Engineer: The target is a ubiquitin-like protein from Armillaria: MSTVASSSQLSPPPKFETDDDELVSNSDSITLKVLASTGHEKTFKLKSSTSLRKLFHVYAQTTGKDIDTLKFIYEGQRLNPHYTPKMYSMENEDTIDVMLEQIGGMARK

The starting nanobody, numbered sequentially along its chain, is: QVQLVESGGGLVQAGGSLRLSCAASGSVSGIRSMGWYRQAPGKQRELVAAIYSNGIIIYADSVKGRFTLSRDNAKNTVYLQMNSLKPEDTAVYYCNVRLSRSYWGQGTQVTVSS

Predicted starting complex, target first:
Amino acid sequence: MSTVASSSQLSPPPKFETDDDELVSNSDSITLKVLASTGHEKTFKLKSSTSLRKLFHVYAQTTGKDIDTLKFIYEGQRLNPHYTPKMYSMENEDTIDVMLEQIGGMARK
Amino acid sequence: QVQLVESGGGLVQAGGSLRLSCAASGSVSGIRSMGWYRQAPGKQRELVAAIYSNGIIIYADSVKGRFTLSRDNAKNTVYLQMNSLKPEDTAVYYCNVRLSRSYWGQGTQVTVSS
Repeated sequence: MSTVASSSQLSPPPKFETDDDELVSNSDSITLKVLASTGHEKTFKLKSSTSLRKLFHVYAQTTGKDIDTLKFIYEGQRLNPHYTPKMYSMENEDTIDVMLEQIGGMARK
Repeated sequence: QVQLVESGGGLVQAGGSLRLSCAASGSVSGIRSMGWYRQAPGKQRELVAAIYSNGIIIYADSVKGRFTLSRDNAKNTVYLQMNSLKPEDTAVYYCNVRLSRSYWGQGTQVTVSS
């Protein structure tokens, strides 16, 4: 009945071809390196479909830094935290650069 | 698989200039970025400047306005023009070239005397 062909009528296409193969294989993982401006590098393993925001939060927490002070760059361009490694076509062992936000005008008082 | 040849370091007095170069050879198709890091005695290595394949250049705050990174694509070479040098710029400068993995130069000493 509807299990085979059409997932569109019921909702998101959760599945088809969902089928078993694609659904079961959605656990692909990717290893990414996050390289600080000091040259210090940390390695993270995540699914290629995971939002990069999760990686950024884990990095900030692990290094004791405030995520709002960090800028994450891939291939010279700032990463959108809502996108995934798969959306950027990242490959295993790729490097993400992290830098401090360069904000002039921050008051010390 | 990739060899890096660095040159241009040396001793210079404060206020002076130096130009570093780094030529990449070997299997250099697909370079994603080229640039320079430095490490002063007793300090951690730090990024100085990098240029990405899309042409974007980033600089450390401590060198902005004084250092200029440029690239000659035909020679797979980057140059770091260092002007208004300060004793604080004294360090070993390392070329870094990234393809599928990072390659590092042997380092060239830059010493800025006061």

Where is the site?

Analyst: It spans target strand residues such as L35, I73, T95, D97 and M99, and loop residues including S37, T38, E75, G76 and D94. The starting nanobody has no reliable placement on the target. Every structure and binding effect here is computed, not measured.

Engineer: What does I56->Y do in CDR2, where there are no dependable contacts to go on?

Analyst: It is predicted to strengthen binding and becomes the working design. The tyrosine lies against target I73 and G76. A broad ring probably suits the exposed backbone of a glycine.

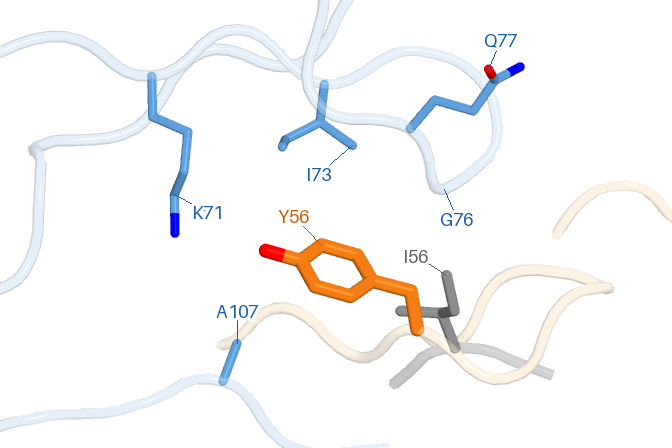
I56->Y near target I73, G76 and Q77, with old side chains gray, new ones orange and target residues blue. The close-ups each come from a single predicted structure, whose polar contacts are dashed; the discussion ignores those that don't recur across predictions.

Engineer: And S102->D? That CDR3 serine makes no consistent contact.

Analyst: The mutant scores above the working design and replaces it. The nanobody repositions, with the aspartate just brushing target L35 and T95. Such light contact doesn't explain the gain.

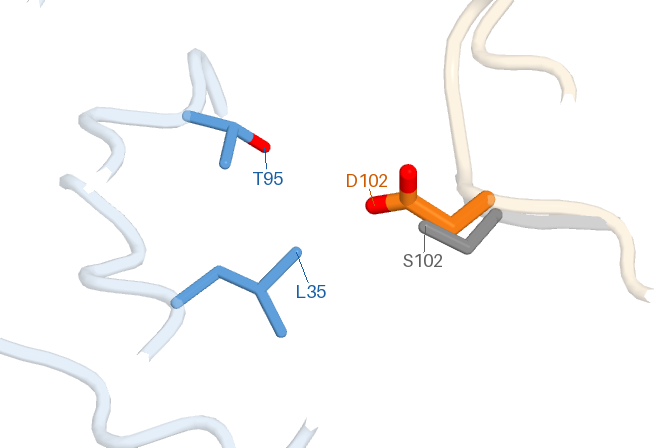
S102->D near target L35 and T95, with the old binder overlaid on the new pose.

Engineer: What about Y56->L, replacing the ring against target I73 and G76?

Analyst: It is predicted to weaken binding, so tyrosine stays. Leucine touches target G76 and Q77. Binder I58 moves from target M99 to I73, while binder Y52 loses I73. A branched side chain apparently supports the neighboring contacts less well than a ring.

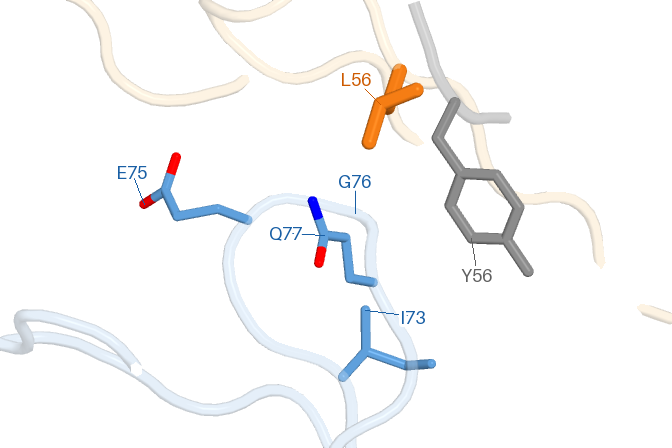
Y56->L with target I73, E75, G76 and Q77.

Engineer: Consider R32->E/Y52->G. In CDR1, R32 forms salt bridges with target E75 and D94. In CDR2, Y52 rests on target I73, E75 and G76 and hydrogen-bonds to D97.

Analyst: This scores far below the working design, with no reliable placement. Glutamate would face two acids and glycine removes the ring, but their effects can't be separated.

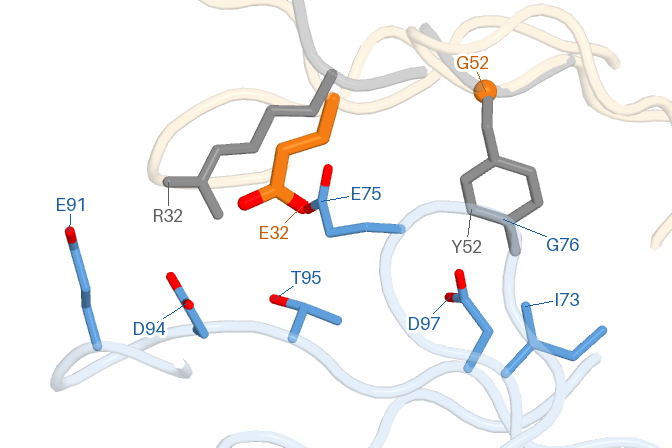
R32->E/Y52->G overlaid on the earlier pose, near target I73, E75, D94 and D97.

Engineer: How does S53->H fare? This CDR2 serine only grazes target E75.

Analyst: It is predicted to stabilize the complex and is carried forward. The histidine has no persistent contact at this stage, so the reason is unclear.

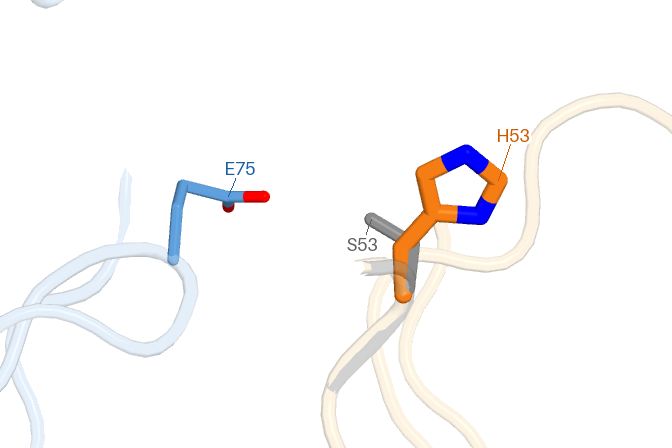
S53->H beside target E75.

Engineer: Take Y52->V/D102->R. Y52 has its ring contacts and bond to target D97, while binder D102 sits near the like-charged target E41.

Analyst: Predicted binding weakens sharply, and the pair is dropped. No trustworthy pose emerges. Arginine could relieve the repulsion, but losing the tyrosine may outweigh that. Neither mutation is isolated.

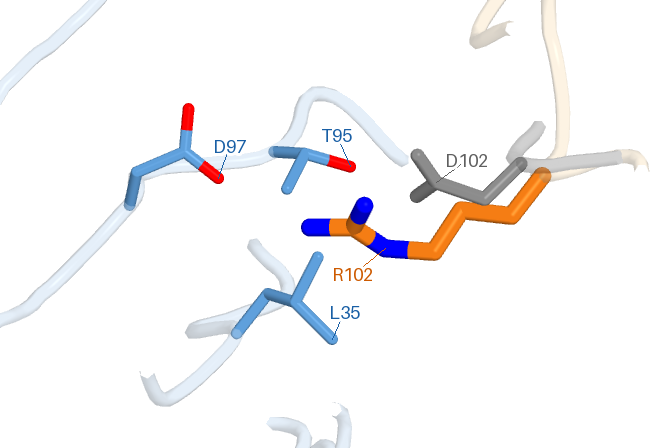
D102->R overlaid on the earlier pose, near target L35, T95 and D97.

Engineer: What happens with R32->N/N54->H? R32 pairs with the target's two acids, and N54 in CDR2 hydrogen-bonds to the backbone of target E75 and G76.

Analyst: The mutant scores far below the working design and can't be placed with confidence. It gives up a positive charge and a compact amide together, plausibly loosening two holds on one target loop.

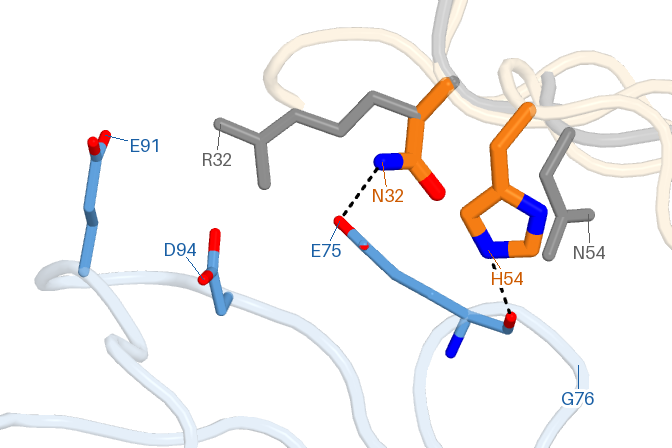
R32->N/N54->H with target E75, G76 and D94.

Engineer: Does Y52->W change anything? The tyrosine covers target I73, E75 and G76 and bonds to D97.

Analyst: It is predicted to destabilize the complex, so Y52 remains. Tryptophan covers the same three residues without the D97 bond, and binder N54 loses its bond to target G76. The larger ring may disturb its neighbor, and added contacts elsewhere don't compensate.

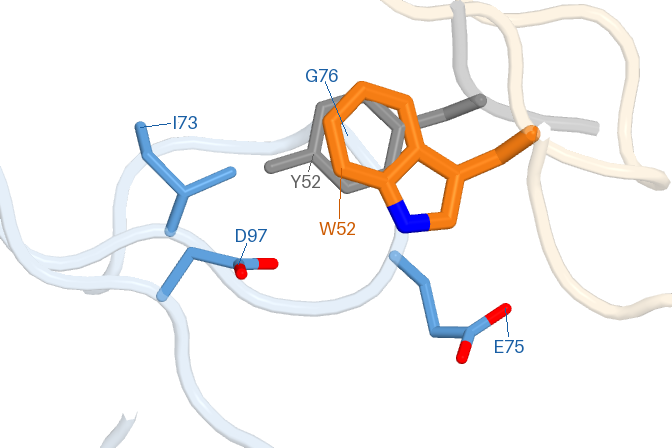
Y52->W with target I73, E75, G76 and D97.

Engineer: And S100->G in CDR3, where serine lightly touches target K33 and E93?

Analyst: That scores below the working design and is set aside. Glycine makes no lasting contact. So little is lost that added loop flexibility may be the cause.

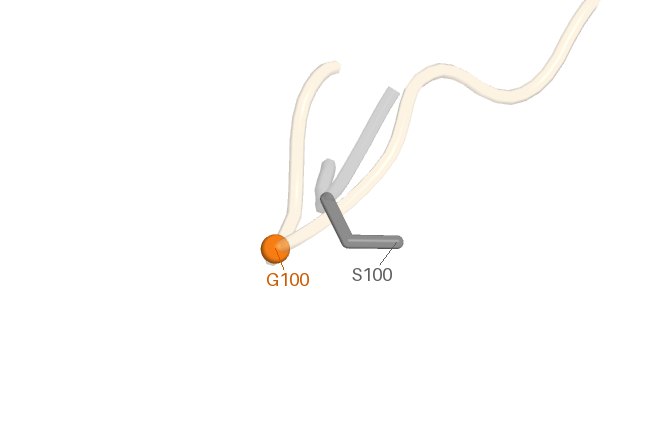
Close-up of S100->G, with no target residue near enough to draw.

Engineer: What about Y52->H, a smaller polar ring replacing the tyrosine at target I73, E75, G76 and D97?

Analyst: A large loss of binding is predicted, and tyrosine stays. Histidine still hydrogen-bonds to target D97, but lies against T95 and D97 in an altered pose, and binder R32 loses both salt bridges. The bond alone seems insufficient.

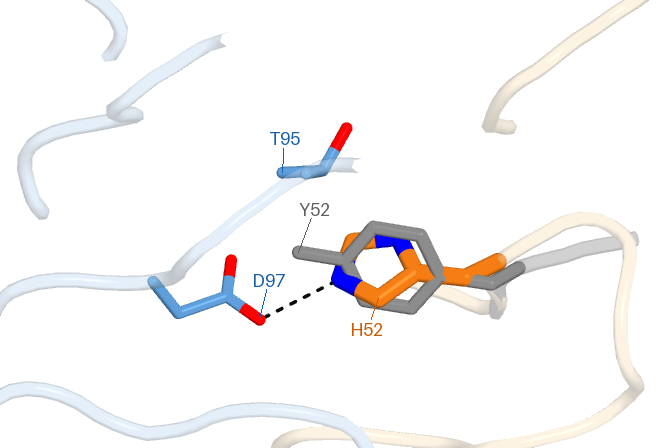
Y52->H near target T95 and D97, with the old binder overlaid on the new pose.

Engineer: And Y52->R, putting a positive charge where tyrosine bonds to target D97?

Analyst: It scores below the working design, though less drastically. Arginine forms a salt bridge with target D97 and touches T95. The nanobody moves, and binder N54 loses its bond to target G76. Charge pairing probably only partly replaces the ring's fit against that loop.

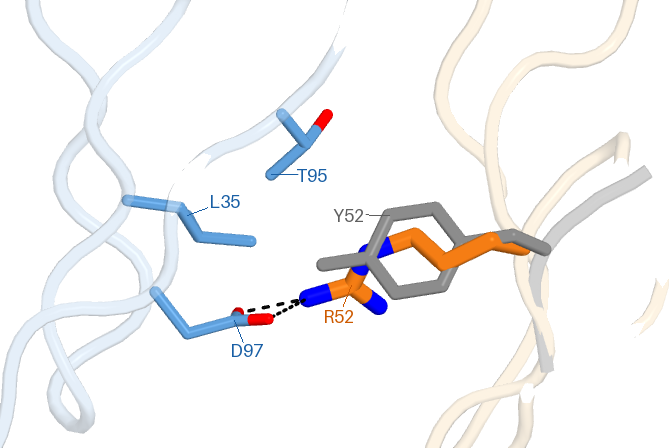
Y52->R near target L35, T95 and D97, with the old binder overlaid on the new pose.

Engineer: Y52->F removes just the hydroxyl that bonds to target D97. How does it do?

Analyst: It is predicted to destabilize the complex greatly and isn't kept. Phenylalanine retains target E75 and G76 but loses I73 and the D97 bond. The hydroxyl likely helps seat the ring.

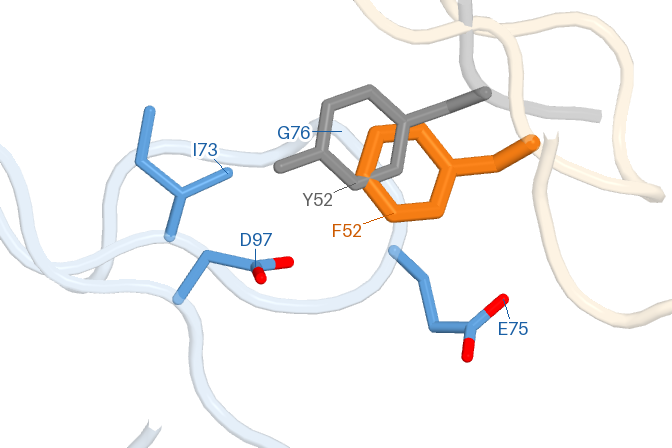
Y52->F with target I73, E75, G76 and D97.

Engineer: What does R32->N do alone, in place of the arginine bridging target E75 and D94?

Analyst: It is predicted to weaken binding, so arginine stays. Asparagine only skims target E75, presumably lacking the reach and charge to hold both acids. The nanobody resettles, and binder L47 loses its backbone bond to target S37. The loss is smaller than with R32->N/N54->H, suggesting that H54 adds harm there.

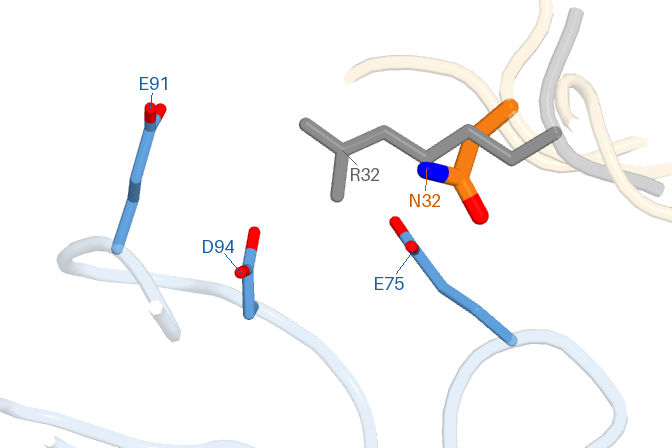
R32->N with target E75, E91 and D94.

Engineer: And Y52->Q, an amide in place of the ring on target I73, E75 and G76 and its bond to D97?

Analyst: That mutant scores far below the working design and has no dependable pose. Glutamine can donate a hydrogen bond, but probably lacks the rigid surface needed here.

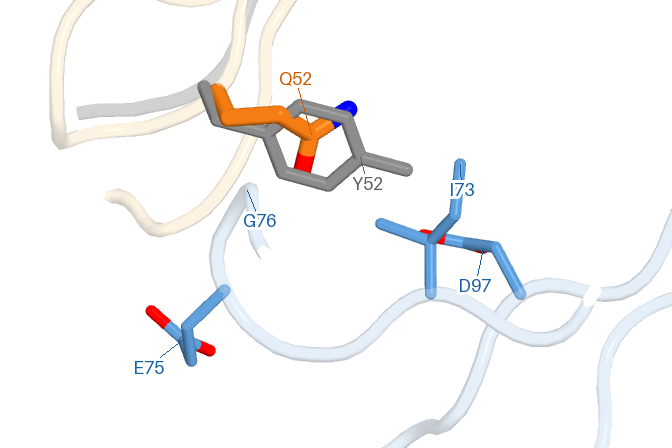
Y52->Q overlaid on the earlier pose, with target I73, E75, G76 and D97.

Engineer: What about G55->D/I58->Y in CDR2? G55 has no regular contact, and I58 leans on target M99.

Analyst: Together they are predicted to strengthen binding, and both enter the working design. Y58 keeps the contact with target M99, while D55 finds no steady partner. Aromatic rings often suit methionine, but the gain can't be assigned to either mutation.

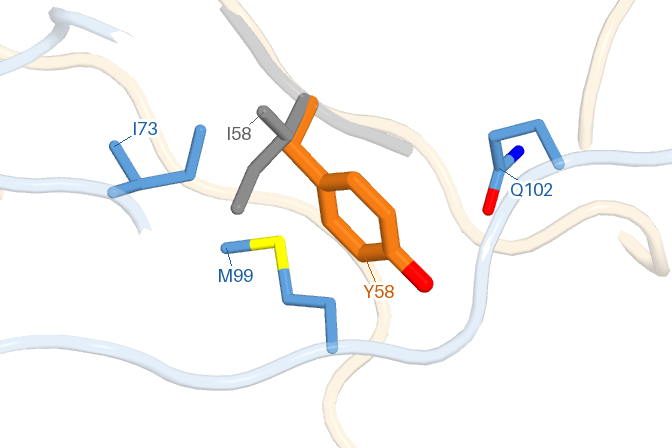
I58->Y with target I73, M99 and Q102.

Engineer: And Y52->I/Y56->F? Y52 now lies against target I73, E75, G76 and D97, still bonding to D97, and Y56 rests on G76.

Analyst: The pair scores far below the working design, with no credible placement. The other results at position 52 make isoleucine the likelier cause, but F56 is untested alone.

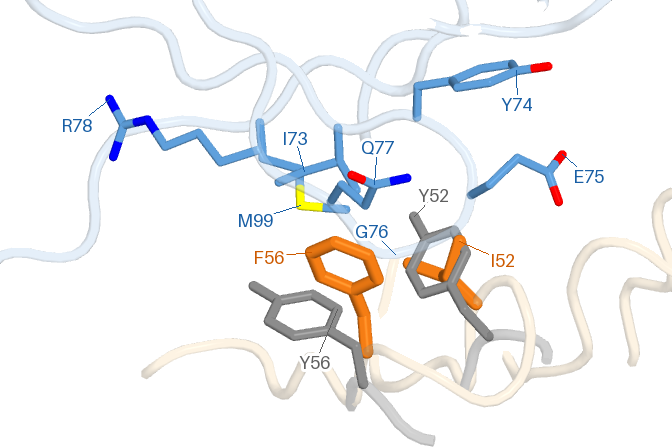
Y52->I/Y56->F overlaid on the earlier pose, with target I73, E75, G76 and Q77.

Engineer: Which design comes out best overall?

Analyst: The one carrying I56->Y/S102->D/S53->H/G55->D/I58->Y, which scores far above the start and has a confidently predicted interface: QVQLVESGGGLVQAGGSLRLSCAASGSVSGIRSMGWYRQAPGKQRELVAAIYHNDYIYYADSVKGRFTLSRDNAKNTVYLQMNSLKPEDTAVYYCNVRLSRDYWGQGTQVTVSS

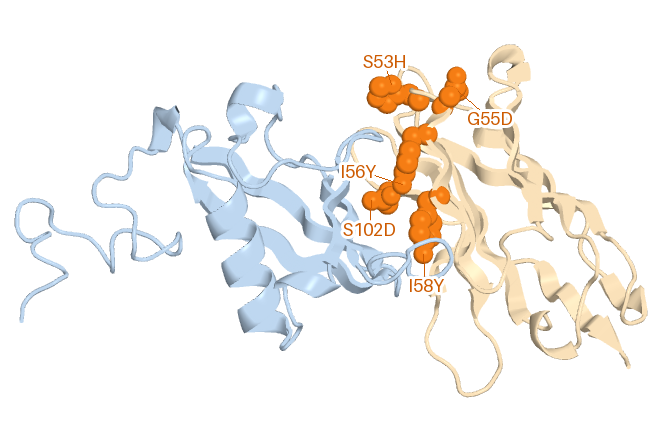
The final complex, with the target pale blue, the binder pale orange and side chains that differ from the start as orange spheres.

Engineer: So what does this target want from a binder?

Analyst: The predictions favor a CDR2 fitted against the target's E75–G76 loop, with positive charges for the nearby acids. Binder Y52 is central, supplying both a ring for target I73, E75 and G76 and a hydroxyl for D97. Every replacement tried scores lower. Binder R32 supplies a long, positive side chain for target E75 and D94, and N54 a small amide for the loop backbone. Tyrosine is preferred over isoleucine or leucine at binder position 56, over target G76. In the final model, binder H53 also hydrogen-bonds to target E75, and binder Y58 lies on M99.

Other modelled contacts are untested by mutation. Binder R98 pairs with target D97, framework residues Y37, Q44, R45 and L47 hold the target's S37–T38 loop, and binder Y59 and D61 bond to target Q102.

The predictions argue against replacing binder Y52, neutralizing R32, or putting glycine at position 100. They also caution against judging by charge alone, since aspartate is favored over serine at binder position 102 despite ending up near target E41.